The binder in this study covers a mixed surface on a GAF domain-containing protein, made up of part of a helix, several strands and the loops around them. Nonpolar side chains lie among charged ones there, and backbone groups offer further partners for hydrogen bonds. All structures and binding effects described here are computed, and none has been measured.

Target sequence: MVKQVERLVETGNSRPAVLEQVCRLLHEAVDYYDWVGFYLVHPERERELVLGPYVGDPTEHTRIPFGRGICGQAAERGETFVVQDVSREQNYLACSLAVKSEIVVPIFKDGRIVGELDIDSHRLSPFTEADREYLERICELQGRLF

Starting binder, a 74-residue minibinder: QDFYSEEERELFRAIDRYADEVRERMRKRKGGGKELYEEIKKEIKRFLKRYTKDYPLFYKPFYYYLLEIMKEFR

The two are predicted to dock like this:
Amino acid sequence: MVKQVERLVETGNSRPAVLEQVCRLLHEAVDYYDWVGFYLVHPERERELVLGPYVGDPTEHTRIPFGRGICGQAAERGETFVVQDVSREQNYLACSLAVKSEIVVPIFKDGRIVGELDIDSHRLSPFTEADREYLERICELQGRLF
Amino acid sequence: QDFYSEEERELFRAIDRYADEVRERMRKRKGGGKELYEEIKKEIKRFLKRYTKDYPLFYKPFYYYLLEIMKEFR
């Protein structure tokens, strides 16, 4: 997984193309990654996330301010959020009734947040420490695209 | 300094300008009915097909962004 993402980053393809390839790779490799996408920090509104490439069902959350929902909180704090059961979250932006859990991993360039990887699952408590660790490594590699 | 190319920044600027145009058309055409709503959707699709030709992966995110704007006006 991590080595495959490293190769994708090294291909010289455009940032959007690499991000989509990572979405497809993750979505295909892990059966409980039901939606895989990226949010990017708006280049001129630095506290707004813009939906970028993704694999899965459409979402209405195409623009998310920092602090709102799981994605907005991860951006605000600059931290990975592992939410094993979204029904227990007060500050959660619902996409569909099928989504049970969410992990959001920020992407940094030169110490500044530039985007984040967002993964939804239809399973409760599916994300392990191993998941978090390799997703954080993958997002570290993706900082090179910025 | 700037993590985005000027081309990418213009991509986001143009979609935001277009979103403002969609808002204004929806305000002026309030109560224009289903046929007019579908006409605006077709125009959006034509715009995005041209505009995201070199960035095809932004077609869907931008399309749904503009549709959410239209829902504010029914």

Each step introduces one or two mutations into the binder and compares the result with the parent sequence, meaning the best design up to that point. A variant becomes the new parent only if it ranks better.

## Step 1: K60N+Y65L

K60N+Y65L, both in the binder's third helix, ranks about the same as the starting sequence, which remains the parent. That parent has no reliably predicted position on the target, so there are no old contacts to compare. In the variant, L65 rests against target T62 and R63, while N60 finds no consistent partner. A plausible contact can appear without improving the design as a whole.

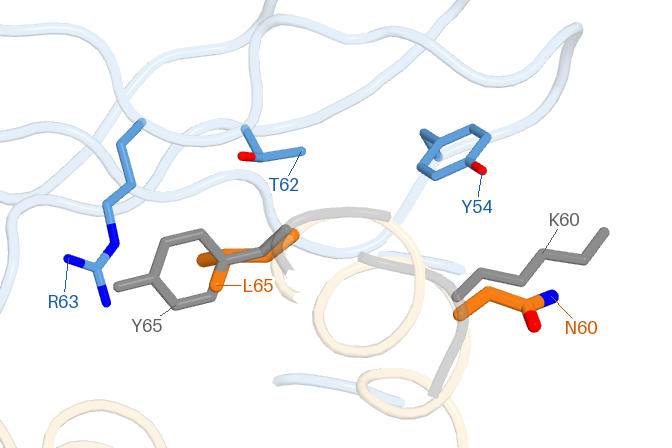
K60N+Y65L near target Y54, T62 and R63, with old side chains in gray, new ones in orange and target residues in blue. The close-ups each come from a single predicted structure, whose polar contacts are dashed; the description keeps to bonds found in a majority of the models.

## Step 2: E8Q+R9Y

With E8Q+R9Y, predicted affinity decreases, and the pair is discarded. The mutations remove neighboring negative and positive charges from the first helix, substituting a neutral amide and an aromatic ring. Neither parent nor variant docks convincingly, so contacts cannot explain the loss.

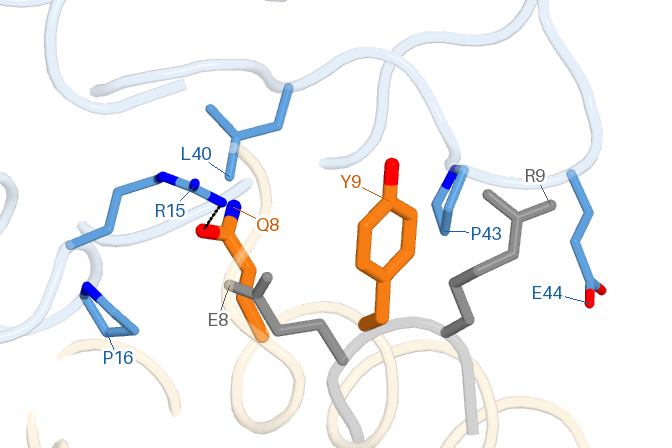
E8Q+R9Y with target R15, P16, L40, P43 and E44.

## Step 3: F3E+P61F

F3E+P61F underperforms the parent in silico. Position 3, in the loop at the binder's N-terminus, trades a hydrophobic ring for an acid, while the compact proline in the third helix becomes a bulky phenylalanine. The binding arrangement stays uncertain, and either mutation could be responsible.

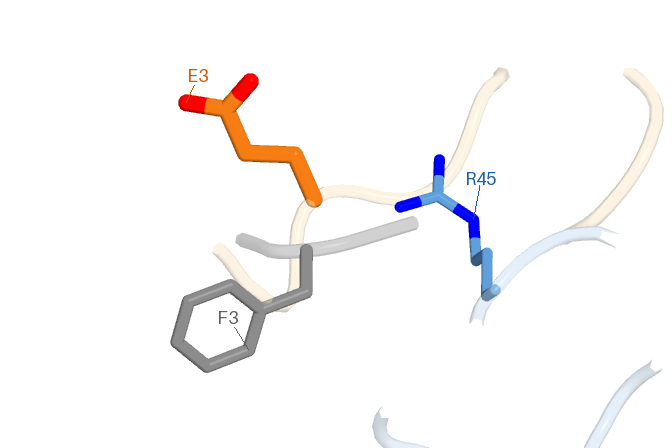
F3E near target R45, with the old binder superimposed on the new pose.

## Step 4: F3L+L57Y

F3L+L57Y leaves predicted affinity essentially unchanged. The N-terminal loop loses an aromatic ring but stays hydrophobic, and position 57 in the third helix gains a ring. The model still cannot place the binder with confidence, and the parent is kept.

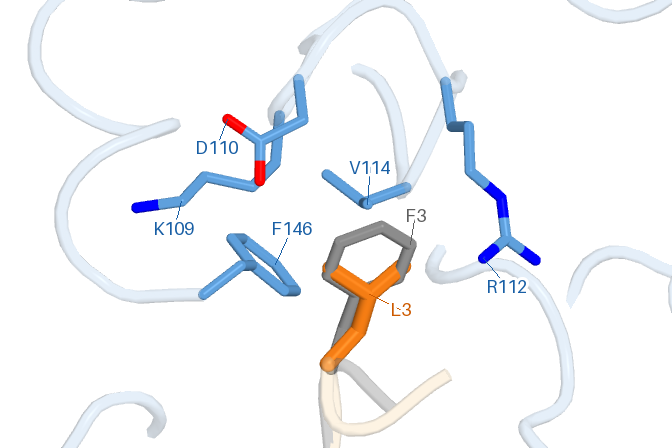
F3L with target K109, D110, R112, V114 and F146.

## Step 5: F3Y+E68A

The variant F3Y+E68A ranks level with the parent and is not adopted. Tyrosine adds a hydroxyl to the ring at position 3, and alanine removes a charge late in the third helix. No dependable interface emerges from the combination.

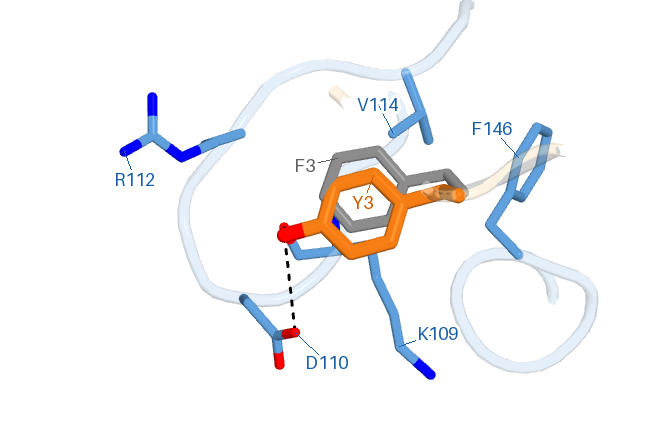
F3Y alongside target K109, D110, R112, V114 and F146.

## Step 6: F12Y+I15R

F12Y+I15R is predicted to weaken binding. Both mutations make the first helix more polar, especially the exchange of a branched hydrocarbon for a long, charged arginine. That could disturb packing within the binder or against the target, but the structures are too uncertain to tell.

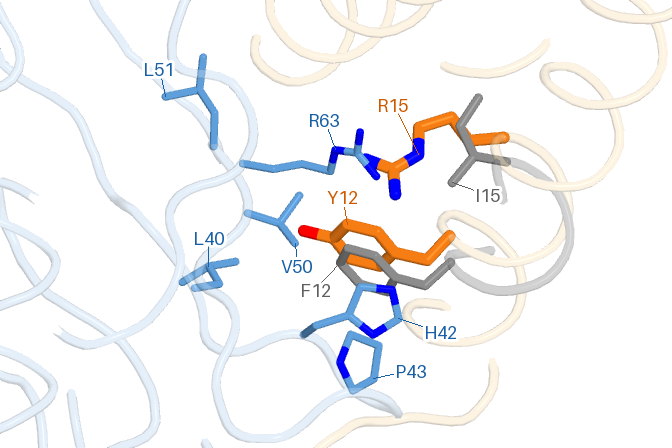
F12Y+I15R with target L40, H42, P43, V50, L51 and R63.

## Step 7: K60I

On its own, K60I makes no appreciable difference to the ranking. It replaces a flexible, positive side chain in the third helix with a hydrophobic one, and the binder's placement remains unresolved. As in step 1, giving up this lysine brings no evident benefit.

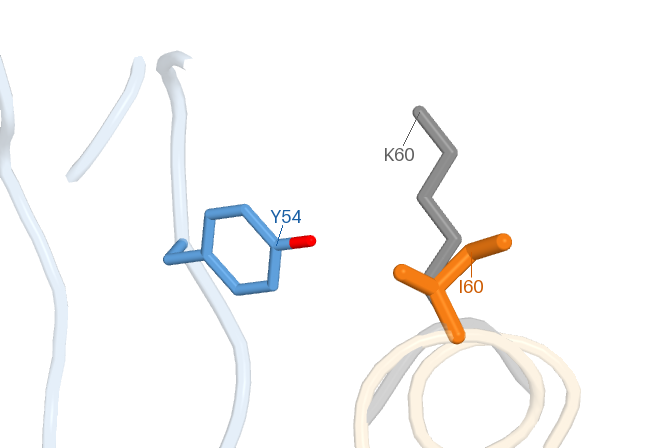
K60I beside target Y54.

## Step 8: L57R+P61T

L57R+P61T ranks worse than the parent. The third helix receives a large cation at position 57 and a small, branched, polar residue at position 61. With no trustworthy contacts before or after, the cause remains open.

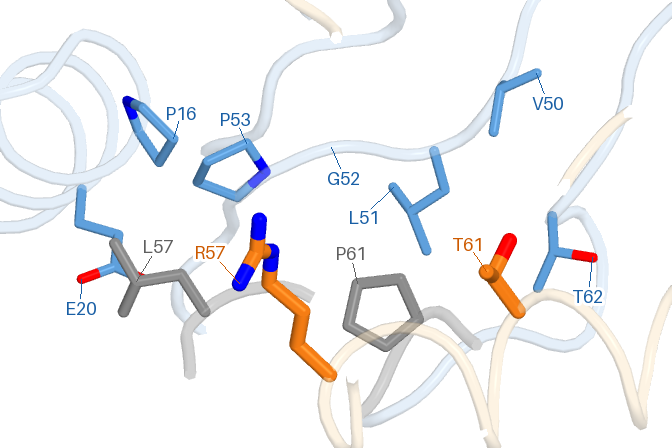
L57R+P61T with target P16, E20, V50, L51, G52, P53 and T62.

## Step 9: E68Q

For E68Q, predicted affinity holds steady. Glutamine keeps the shape of glutamate while removing its charge, making this a fairly clean test of electrostatics at this spot in the third helix. Neutralizing it does not give the binder a defined position, and the parent stays.

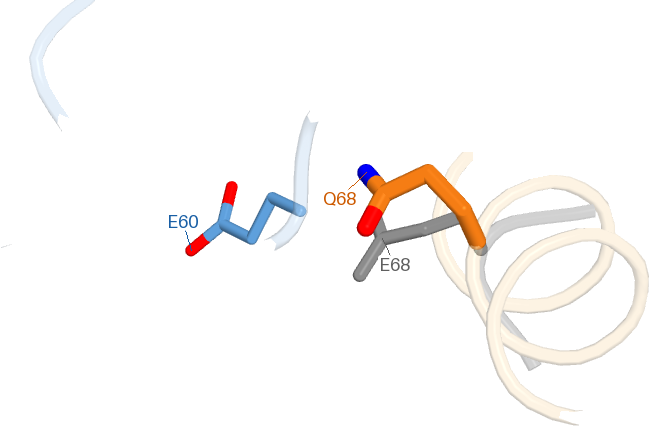
E68Q beside target E60.

## Step 10: P61R

Predicted affinity decreases with P61R. No reliable structure shows why, but this time the effect belongs to a single mutation. Together with the phenylalanine variant of step 3, it suggests that position 61 copes poorly with large side chains, or that proline helps shape this part of the helix.

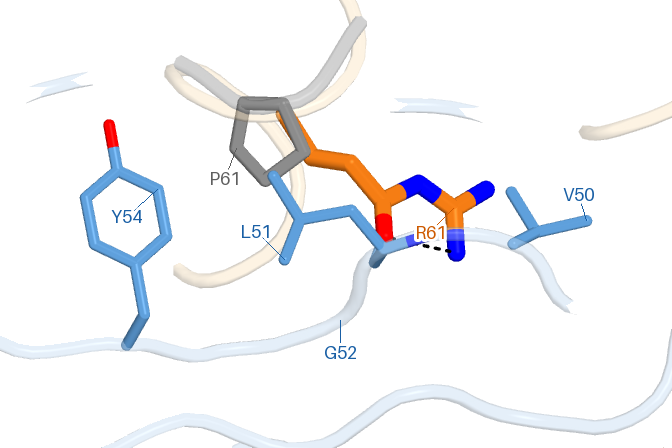
P61R with target V50, L51, G52 and Y54.

## Step 11: F12K+E68P

F12K+E68P underperforms in silico, leaving the starting sequence as the parent. Lysine replaces a hydrophobic ring in the first helix, and proline removes a backbone hydrogen-bond donor late in the third, where it may distort the helix. Either change could be costly, and the uncertain docking does not distinguish them.

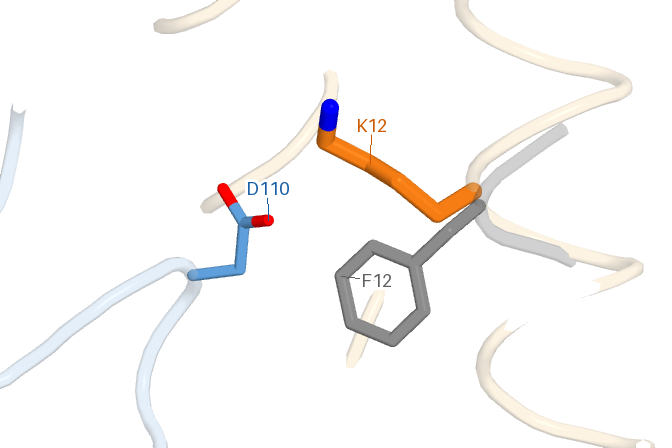
F12K near target D110, with the old binder overlaid on the new pose.

## Step 12: F3Y+Y64A

F3Y+Y64A ranks better and becomes the parent sequence. The binder now has a defined position on the target. Its Y3 lies against target K109, V114 and F146, forms a hydrogen bond with the backbone of K109, and uses its own backbone to bond with target R15. Tyrosine suits such a site because its ring can cover nonpolar groups, including the hydrocarbon stem of a lysine, while its hydroxyl can reach a polar partner.

In the third helix, A64 only grazes target T59 and T62. Since F3Y brought no gain when paired with E68A in step 5, removing the large ring at position 64 may be what lets the binder settle. Y64A is not tested alone, however, so the credit belongs to the pair.

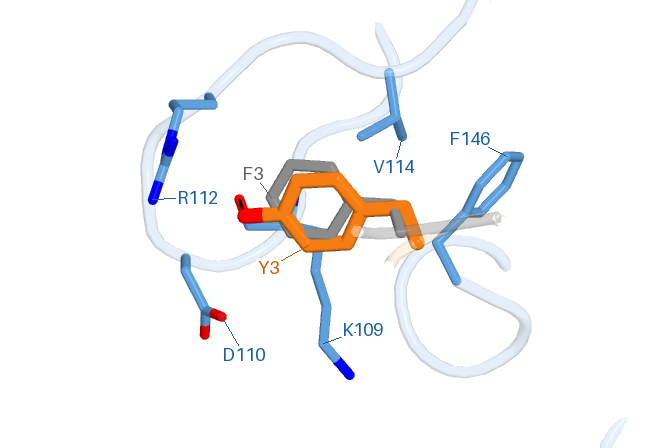
F3Y amid target K109, D110, R112, V114 and F146.

## Step 13: K30G

K30G performs much like the new parent in silico and is not retained. Position 30 lies in a binder loop, and neither lysine nor glycine makes a persistent contact with the target there. Even removing a whole side chain can matter little away from the interface.

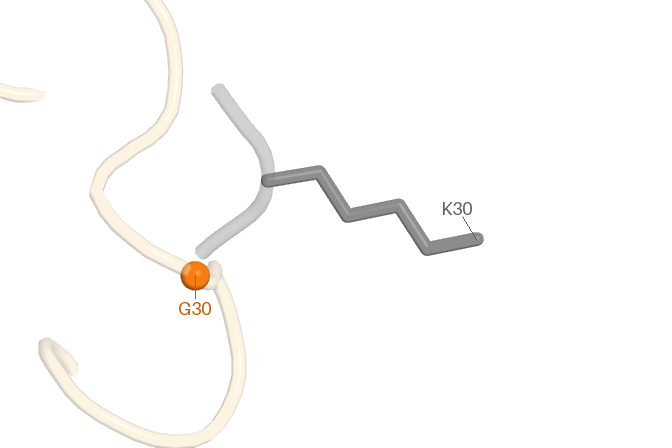
K30G with the old binder superimposed on the new pose and no target residue near enough to draw.

## Step 14: L57A

With L57A, predicted affinity increases sharply, and the mutation is carried forward. Leucine at this position in the third helix pressed against P16, A17 and E20 in the target's helix. Alanine keeps the contacts with P16 and E20 and gives up A17, while binder P61 newly packs against target Y54.

A likely reading is that leucine held the surfaces slightly apart, and that a methyl group lets the helix seat more snugly. The larger tyrosine and arginine, tried here in pairs in steps 4 and 8, brought no gain. Shrinking a side chain can improve the fit of its neighbors.

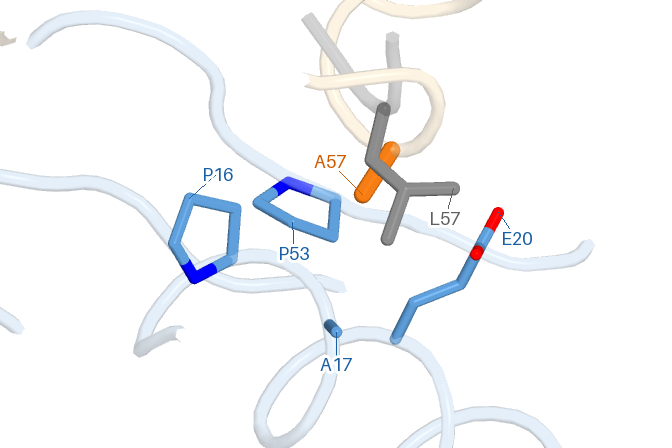
L57A with target P16, A17, E20 and P53.

## Step 15: F12Y+Y65H

F12Y+Y65H is predicted to bind about as well as the parent, which is kept. Y12 covers target P43 and V50 just as phenylalanine did. H65 preserves the packing against target T62 and R63 and adds a hydrogen bond to T62.

Elsewhere, binder Y3 loses its bond to the backbone of target K109, binder F58 leaves target L40, and binder P61 leaves target Y54. These losses may offset the new bond, which is a reason to inspect the whole interface after any mutation.

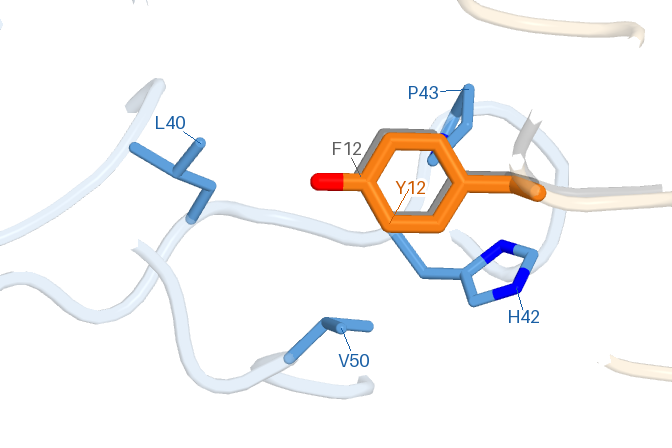
F12Y with target L40, H42, P43 and V50.

## Step 16: I15V+Y65E

The ranking hardly moves with I15V+Y65E, so the parent stands. Shortening binder I15 removes a marginal contact with target R63. E65 still packs against target T62 and replaces tyrosine's packing on R63 with a salt bridge. Binder Y55 gains contact with target S14, while binder Y3 again loses its bond to target K109.

An exposed salt bridge often yields little, because both charges must give up favorable interactions with water. That may be why this complementary pairing offers no net advantage.

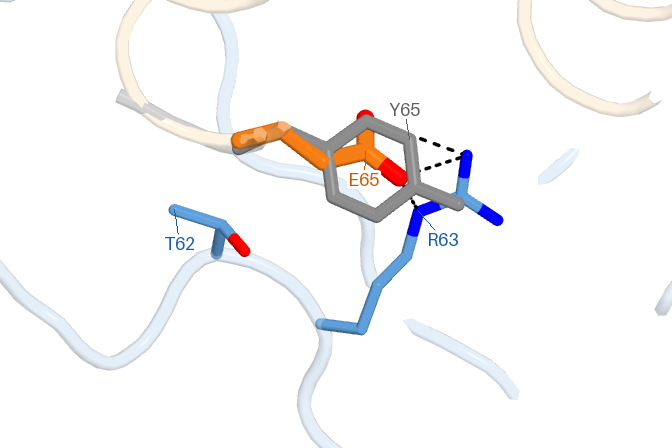
Y65E facing target T62 and R63.

## Step 17: Y3A+P61T

Y3A+P61T ranks far worse and is rejected. A3 retains the backbone hydrogen bond to target R15 and some contact with F146, but loses the packing on K109, R112 and V114, along with the bond to the K109 backbone. T61 keeps proline's contacts with target L51, G52 and Y54 and adds a hydrogen bond to the L51 backbone. Binder F12 also gains contact with target H42.

The lost contacts point to the missing ring at position 3 as the main cause. That remains an inference, particularly since P61T was also part of the variant that ranked worse in step 8.

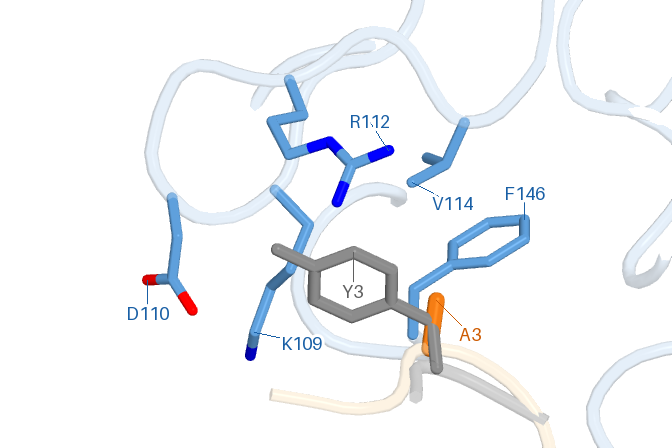
Y3A with target K109, D110, R112, V114 and F146.

## Step 18: R9Q+P61S

R9Q+P61S neither outperforms nor underperforms the parent in silico, and it is set aside. Binder R9 packed against target P43 and hydrogen-bonded to its backbone, whereas the shorter glutamine scarcely reaches it. S61 stays on target L51 and G52 and bonds to the G52 backbone, but loses Y54.

Nearby, binder A57 picks up target P53 and binder F58 picks up target G52, while binder Y3 loses its bond to target K109. Gains and losses appear to balance. That K109 bond has now disappeared repeatedly without an overall penalty, suggesting that Y3 matters more for its packing.

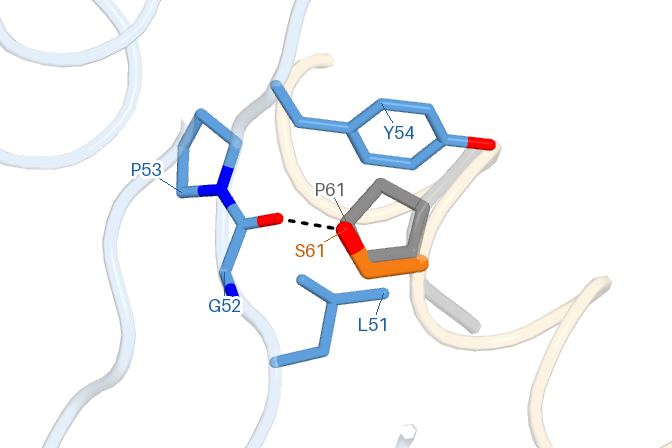
P61S with target L51, G52, P53 and Y54.

## Step 19: A64N+Y65F

A64N+Y65F is predicted to strengthen binding and becomes the parent sequence. Alanine at position 64 made only glancing contacts with target L51, Y54, T59 and T62. Asparagine packs against L51, Y54, P58 and T62, and forms hydrogen bonds with Y54 and the backbone of T59. Its short amide seems to fill the available space and reach polar partners without the bulk of the original tyrosine.

F65 keeps the packing on target T62 and R63, and binder K60 loses a hydrogen bond to the backbone of target Y54. The new contacts make A64N the likelier source of the gain, although the two mutations are not tested separately.

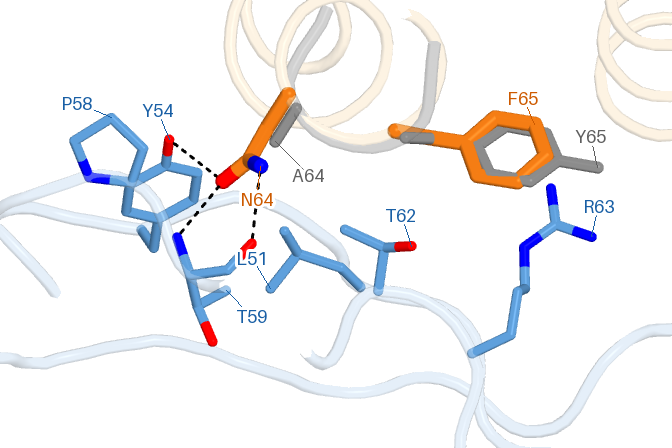
A64N+Y65F with target L51, Y54, P58, T59, T62 and R63.

## The resulting design

The best design overall carries F3Y+L57A+Y64N+Y65F. It ranks far better than the starting sequence, and its interface is predicted with confidence.

Final sequence: QDYYSEEERELFRAIDRYADEVRERMRKRKGGGKELYEEIKKEIKRFLKRYTKDYPAFYKPFYNFLLEIMKEFR

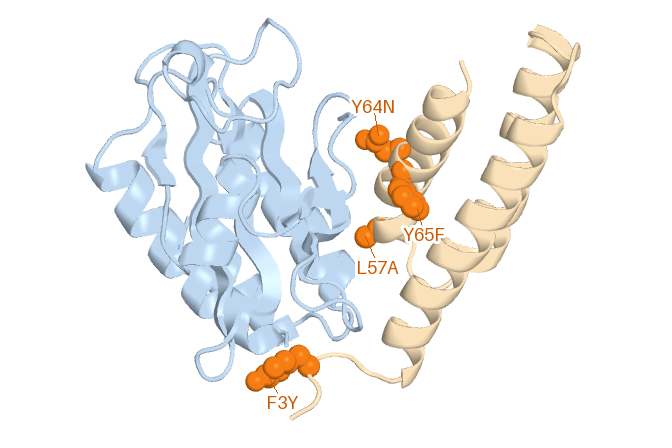
The whole final complex, with the target in pale blue, the binder in pale orange and side chains that differ from the start as orange spheres.

Against this target, the predictions favor an aromatic residue at binder position 3, where tyrosine covers target K109, R112, V114 and F146. Its neighbor Y4 packs on target R15, P43 and F146. The first helix contributes a ring at position 12 over target P43 and V50, and salt bridges link binder E8 to target R15, binder R13 to target E44, and binder D16 to target R45 and R63. These supporting contacts appear in the model, but their individual value is untested.

Along the third helix, the predictions favor careful control of size: alanine at position 57 against target P16 and E20, a compact residue such as proline at 61 over target L51, G52 and Y54, and asparagine at 64 to bond with target Y54 and T59. Position 65 appears more tolerant, with phenylalanine, tyrosine, histidine and glutamate all able to lie against target T62 and R63.

The changes to avoid, on this computed evidence, are stripping the ring from position 3 and placing bulky side chains at 57, 61 and probably 64. An added hydrogen bond or salt bridge is not enough by itself, and is most promising when the surrounding packing is preserved.